# An antibody Fv against a Helicobacter DUF1353 protein

The surface this antibody Fv covers is a patch of strands and loops on a DUF1353 domain-containing protein from Helicobacter, where charged side chains mix with nonpolar and aromatic ones. Every structure here is computed, and every verdict on binding comes from those predictions rather than from measurement.

Target sequence: MKAKDKELARFTEPIRAEFSNDGRSLTLLQGFYYYRKSAQEKHIEVEAGFKSDGFSNFGLHFVVKRYGRGLKCAILHDYLCEQAHAGKISRKECDEIFLEAMLETRSFSPFKARVIYLGVRIYAKCKGYK

Starting design: VH: EVQLQESGPSLVKPSQTLSLTCSVTGDSDEDDHWSWIRKFPGNKLEYMGYINPYGHTKYHPSLKSRISITRDTSKNQYYLQLNSVTTEDTATYYCASWQEGVWGAGTTVTVSS VL: DIVLTQSPATLSVTPGDSVSLSCRASQSILIALHWYQQKSHESPRLLIKYASQRESGIPSRFSGSGSGTDFTLSINSVETEDFGMYFCQQVFERIWTFGGGTKLEIK

In silico complex, binder last:
């Protein structure tokens, strides 16, 4: 059983961060990696010093909780949205990576993860984000 | 608690490859990152790099053409290779854990003809 | 590279004195700074994590403060076992750097 349970995690590091006084944002003291499903060597680094307000970029505040296993996914998505704003990736790719992370880490049920994904896709289209 | 012990040759000739082993015992965390650090004569410390649970490594830029960090998780051992050494690689070499903040006892390596 | 500058290089004190050791970073590292003690022929021992968080088993006379670029390790009422080298380390970037050290020695 242990050998079958040794699939590598998509996140290998804890969150080390300072929260704002109101608890609604954080600043990373150390970065963390996310490893893509499609390739072992492909990874995304969310860098030390990054400031995130968690779920502010989702558009679906009623569905997404700000705690638990989904926090890394939310920070990752927030970071990727800033990369998309800078023109380094498309917003669609950013949202697709977010869905992958939620499913692969089991941060939410598959149904809830897809609802969240649809919410961020609709929000991005309504705002005209590319 | 966790203990780390470095082992390997104490003398290596210039142009050869330095190979060291870090043996980890006690309550180790498989999800930790394992680092190699060296202390030069004159007490300067240099972080050489790490290996993470995915086997992903990151190395000091000055070393990345010559360094390799690998592991054998079944033996709970971590390995350093440094190619093409010179006398400037003479140092005490330590392995260390990220999460525990614990360093090994260190092993002194002299590079000399 | 983030450069850490420690001062003074040497502190000569009598047991019972209180001292402060300085570490200055070349750029802001928030609170991502650790302090180590190293005595002769021993491995470094972690004292303080993240500028101010004392490790388990470290006496309360050790304390850390600071953020951004300026950090201080304080030792209230130095004891004979406290003499040795002290290093700061930044853990903000993945390739860590260390200060040059402060030697605490008996007067």

Numbering runs sequentially along each chain, with no antibody scheme. Binder residues are marked VH or VL, and unmarked residues belong to the target.

At the start, VH faces Leu8, Ala9, Thr12, Glu13, Tyr33 and Tyr35. VL covers Arg16, Glu18, Leu29, Gln30, Ala48 and Gly49, while VL Arg94 forms salt bridges with Glu13 and Glu45. Each step modifies the reference, the best design so far.

## CDR-H2 and the VL loops

Problem: Step 1 combines VH Y54F/H56L in CDR-H2 with VL L30E in CDR-L1. How does it fare?

Solution: A large loss is predicted, and the model cannot place the variant reliably. In the reference, VH Tyr54 hydrogen-bonds to the backbone of Leu8 and Ala9, VH His56 rests on Tyr35 and His43, and VL Leu30 lies against Leu29. The replacements strip polar groups from CDR-H2 and put a charge beside a leucine. Any of them could be responsible.

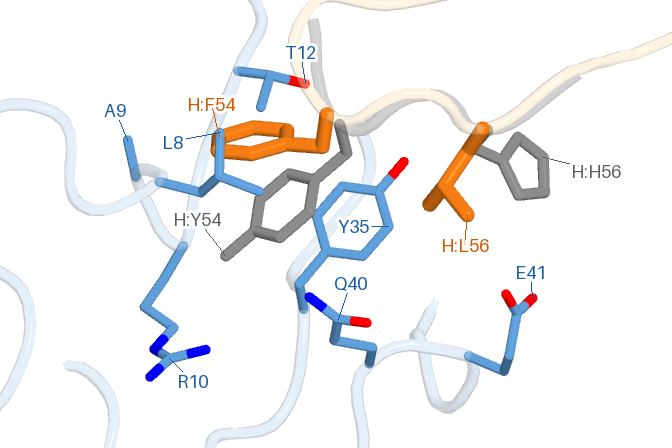
VH Y54F/H56L laid onto the earlier pose near Leu8, Ala9 and Tyr35, with old side chains gray, new ones orange and target residues blue. Each close-up shows one of several predicted models, with close polar atoms joined by dashes; the discussion ignores those that don't recur across predictions.

Problem: What follows in step 2 from VL Y50L/F92W, in CDR-L2 and CDR-L3?

Solution: Binding is predicted to be greatly impaired, with no trustworthy complex. VL Tyr50 lies against Arg16 and Gln30 and hydrogen-bonds to both, which leucine's side chain cannot do. VL Phe92 covers Ala48 and Gly49, where tryptophan may be too bulky. The effects cannot be separated.

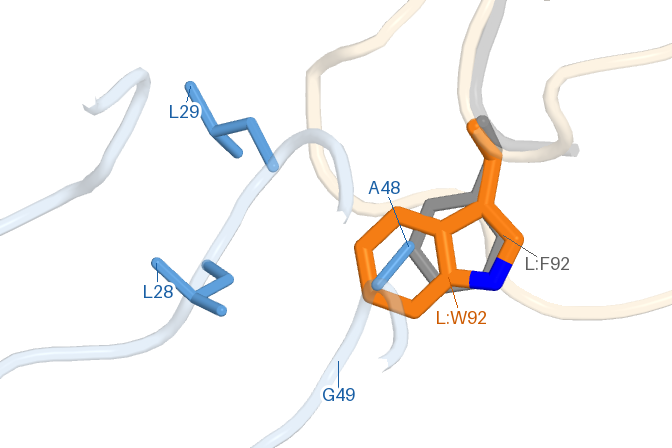
VL F92W laid onto the earlier pose beside Leu28, Leu29, Ala48 and Gly49.

Problem: Step 3 makes a single CDR-L1 replacement, VL I31T. What does the model make of it?

Solution: It is a predicted gain and becomes the reference. Isoleucine only pressed against Glu18 and Leu29, whereas threonine hydrogen-bonds to Glu18, so a hydroxyl probably suits that carboxylate better. Elsewhere, VL Ala32 meets Leu29 and VH Pro53 meets Thr12, though VL Arg94 loses its bond to the Gly31 backbone.

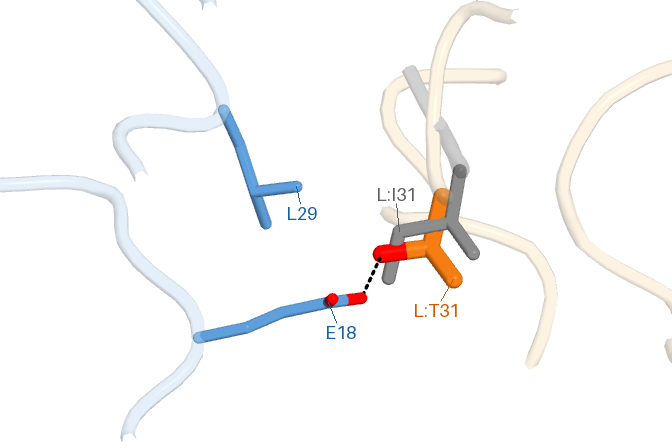
VL I31T with Glu18 and Leu29.

Problem: What happens when step 4 pairs VH Y54D with VL F92W?

Solution: The variant scores far below the reference, and its position on the target is uncertain. Aspartate gives up the VH Tyr54 ring that covers Leu8, Thr12 and Tyr35, and tryptophan again enlarges the side chain over Ala48 and Gly49. Its recurrence makes VL Trp92 a suspect, but it is not tested alone.

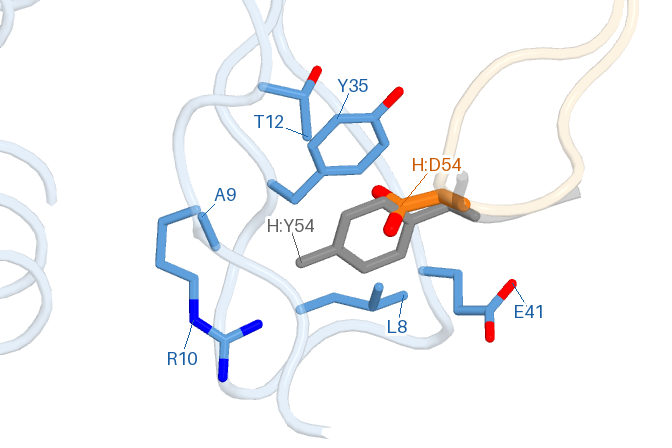
VH Y54D laid onto the earlier pose near Leu8, Ala9, Thr12 and Tyr35.

## The CDR3 and CDR2 loops

Problem: Step 5 changes both CDR3 loops, with VH W98R and VL E93S. Does the prediction move?

Solution: Binding is predicted to improve, and both replacements are carried forward. Direct contacts do not explain this: VH Trp98 only grazes Glu13, and neither new residue holds on to the target. A more positive binder may suit the acidic Glu13 and Glu45. VL Arg94 also regains the Gly31 backbone, and VH Tyr54 reaches Gln40.

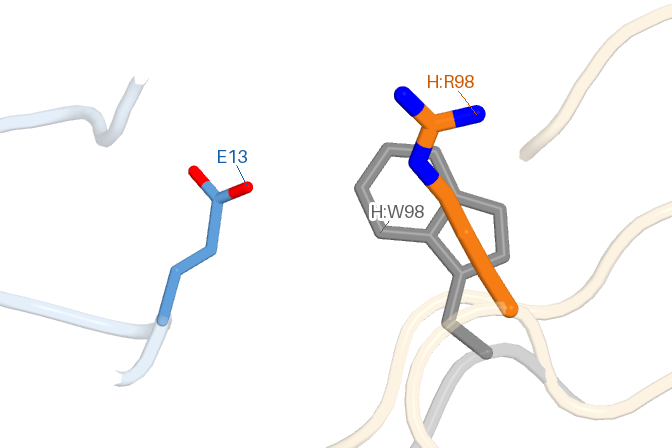
VH W98R with Glu13.

Problem: How do the CDR2 replacements of step 6, VH Y54R and VL Y50P, compare with the reference?

Solution: The variant is less likely to bind, by the model. VH Arg54 keeps most of tyrosine's contacts, including the Ala9 backbone bond, and adds a salt bridge to Glu41, but it sits near the like charge of Arg10. VL Pro50 abandons Arg16, Leu29 and Gln30, and VH Tyr50 loses its bond to Tyr33. These costs seem to outweigh the new salt bridge.

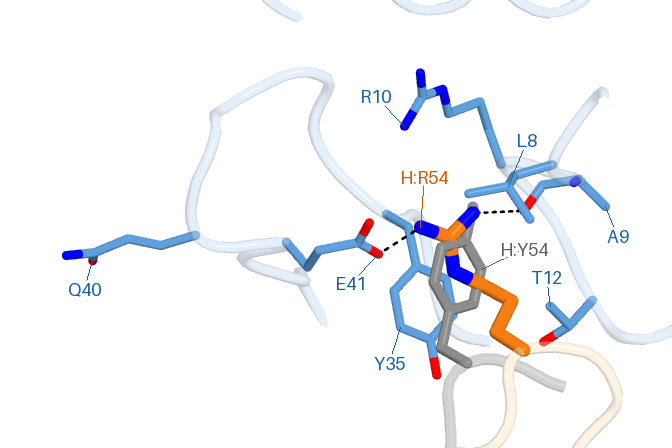
VH Y54R among Ala9, Arg10, Tyr35 and Glu41.

Problem: And VL Y50V by itself, in step 7?

Solution: This is a large predicted loss, with no dependable placement. VL Tyr50 spans Arg16, Leu29 and Gln30 and hydrogen-bonds to Gln30. Valine probably lacks the reach and flat face to cover them, which fits the losses seen with leucine and proline here.

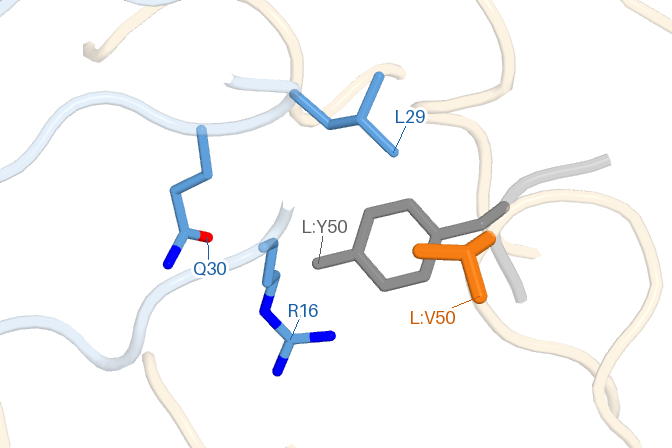
VL Y50V with Arg16, Leu29 and Gln30.

## The CDR1 loops and their neighbors

Problem: Step 8 removes a CDR-L1 side chain through VL L30G. What is the result?

Solution: The design becomes far less likely to bind, by the model, which finds no convincing arrangement for it. Glycine forfeits the nonpolar contact of VL Leu30 with Leu29 and may also loosen the loop.

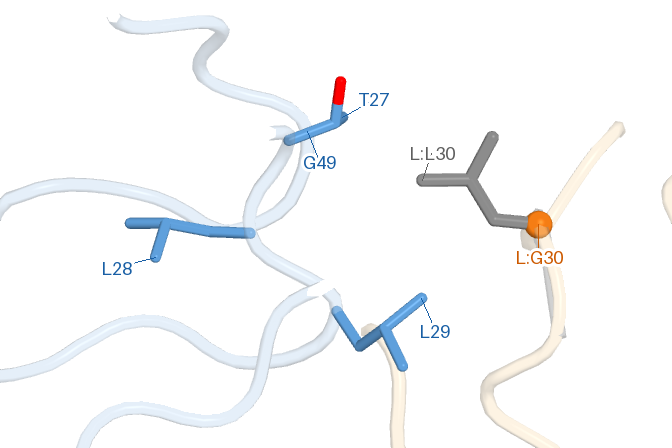
VL L30G laid onto the earlier pose near Thr27, Leu28, Leu29 and Gly49.

Problem: Step 9 brings VH S28Y/D29I into CDR-H1. Where does that leave the design?

Solution: It scores about level with the reference, which stays. Neither original residue has a lasting target contact. VH Tyr28 now touches Lys2 and VH Asp31 pairs with Lys6, while VH Ile29 makes no firm contact. These additions lie at the edge of the site and apparently add little.

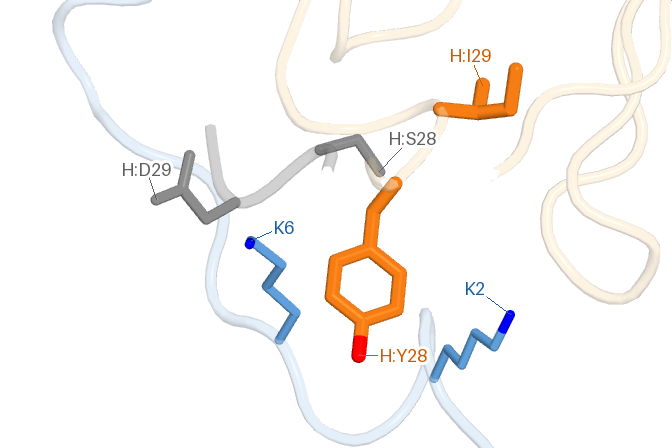
VH S28Y/D29I with Lys2 and Lys6, the old binder laid onto the new pose.

Problem: What comes of VH E30D/H33F/Y54G, spanning CDR-H1 and CDR-H2, in step 10?

Solution: The model predicts a steep loss. VH position 30 stays off the target, and VH Phe33 adds Thr12 to histidine's contact with Glu13. VH Gly54, however, gives up Leu8, Ala9, Thr12, Tyr35 and Gln40, and VH Gln99 loses its bond to the Thr12 backbone. The emptied CDR-H2 site is a plausible cause, though not an isolated one.

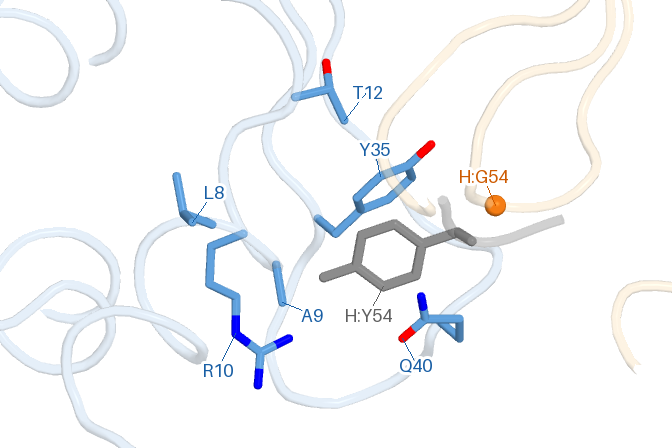
VH Y54G with Leu8, Ala9, Thr12, Tyr35 and Gln40.

Problem: Step 11 alters the same loops with VH H33Y/Y54N/H56Y. How does it rank?

Solution: It scores far below the reference and yields no reliable complex. Larger tyrosines replace VH His33, against Glu13, and VH His56, against Tyr35 and Glu41, and may crowd those sites. Asparagine shrinks the side chain facing Leu8 and Ala9. No single replacement can be blamed.

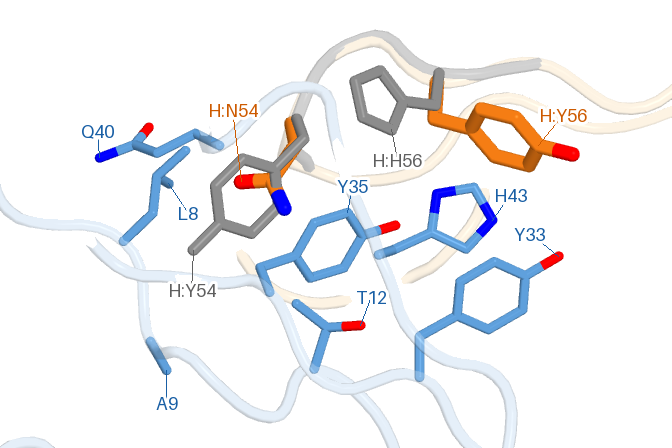
VH Y54N/H56Y laid onto the earlier pose near Leu8, Ala9, Tyr35 and His43.

## CDR-L3 and the surrounding loops

Problem: Step 12 makes only VL F92M. What is its effect?

Solution: It is predicted to impair binding severely. Methionine keeps Ala48 but loses Gly49, suggesting that a flat ring covers these small residues better than a flexible chain. VH Pro53 and VH Gln99 also let go of Thr12, and a new bond from VH His33 to Glu13 does not compensate.

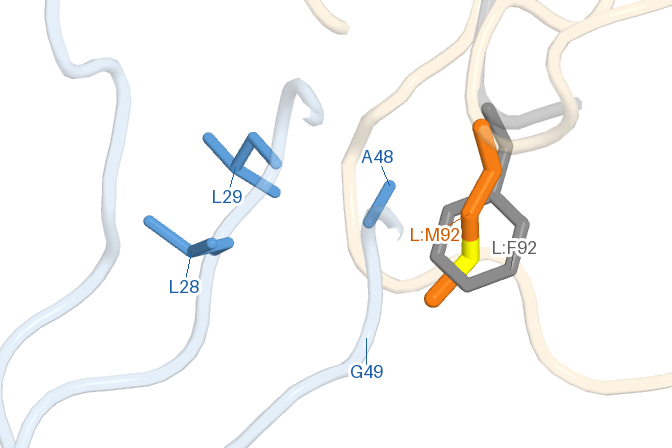
VL F92M with Leu28, Leu29, Ala48 and Gly49.

Problem: What about VL T31A/F92L, in step 13?

Solution: The predicted loss is large. VL Ala31 cannot hydrogen-bond to Glu18 and only brushes it and Leu29. VL Leu92, like methionine, reaches Ala48 but not Gly49. Both changes plausibly contribute, in unknown shares.

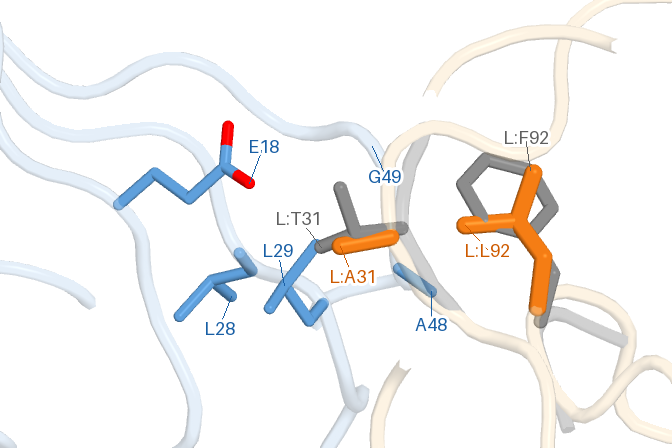
VL T31A/F92L with Glu18, Leu29, Ala48 and Gly49.

Problem: Step 14 joins VH Q99I in CDR-H3 to VL L30P/F92E. What does the model predict?

Solution: Binding looks far less likely, and no credible placement emerges. Isoleucine cannot make the side-chain bond from VH Gln99 to the Thr12 backbone. Proline removes the leucine facing Leu29, and glutamate sets a charge where a ring covered Ala48 and Gly49. Any of these could matter.

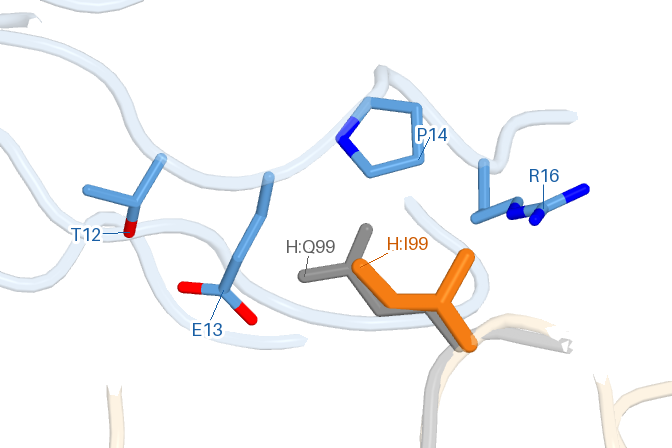
VH Q99I laid onto the earlier pose near Thr12, Glu13, Pro14 and Arg16.

Problem: How does step 15 fare, with VH D29I/Y54N and VL V91S?

Solution: It scores above the reference and takes its place. VH Asn54 keeps the Ala9 backbone bond and nestles against Leu8 and Ala9, giving up Thr12, Tyr35 and Gln40. VH Ile29 stays off the target, and VL Ser91 loses valine's backbone bond to Gln30. VL Arg94 gains a hydrogen bond to Tyr33 as VH Tyr50 loses its own. The contacts do not clearly explain the gain, and no one replacement earns the credit. Still, asparagine at VH position 54 is evidently tolerated here, despite step 11.

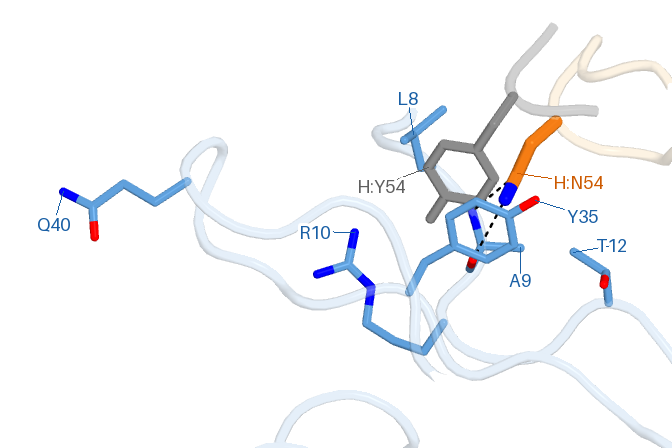
VH Y54N with Leu8, Ala9, Thr12 and Tyr35.

## The whole interface

The best design is that of step 15, carrying VH D29I/Y54N/W98R and VL I31T/V91S/E93S. It is predicted to bind far better than the start, and the model is confident in its interface.

Final design: VH: EVQLQESGPSLVKPSQTLSLTCSVTGDSIEDDHWSWIRKFPGNKLEYMGYINPNGHTKYHPSLKSRISITRDTSKNQYYLQLNSVTTEDTATYYCASRQEGVWGAGTTVTVSS VL: DIVLTQSPATLSVTPGDSVSLSCRASQSILTALHWYQQKSHESPRLLIKYASQRESGIPSRFSGSGSGTDFTLSINSVETEDFGMYFCQQSFSRIWTFGGGTKLEIK

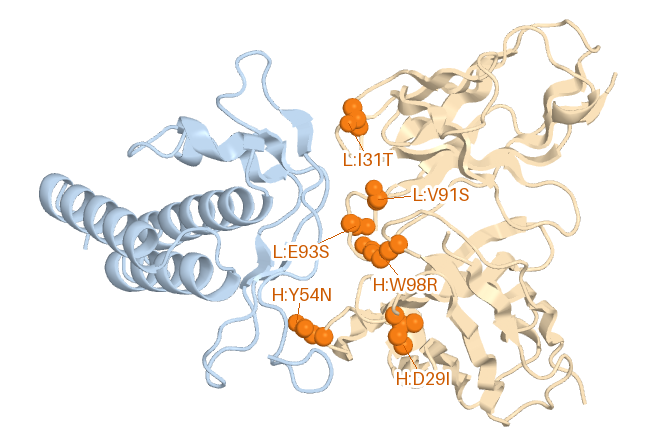
The final complex, with the target pale blue, the binder pale orange and side chains that differ from the start as orange spheres.

The clearest preferences lie in VL. The predictions favor phenylalanine at VL 92 over Ala48 and Gly49, tyrosine at VL 50 against Arg16 and Leu29, leucine at VL 30 against Leu29, and threonine at VL 31 bonding to Glu18. VL Arg94 pairs with Glu13 and Glu45 in the final design as at the start, though no replacement tests it.

In VH, the favored designs have tyrosine or asparagine at position 54 bonding to the Ala9 backbone, His33 by Glu13, and Asn52 and His56 by Tyr35. VH Arg98 together with VL Ser93 is also favored, without direct contact.

The predictions argue against trading the rings at VL 50 and VL 92 for aliphatic side chains, stripping VL 30 to glycine and, less certainly, leaving VH 54 without a side chain.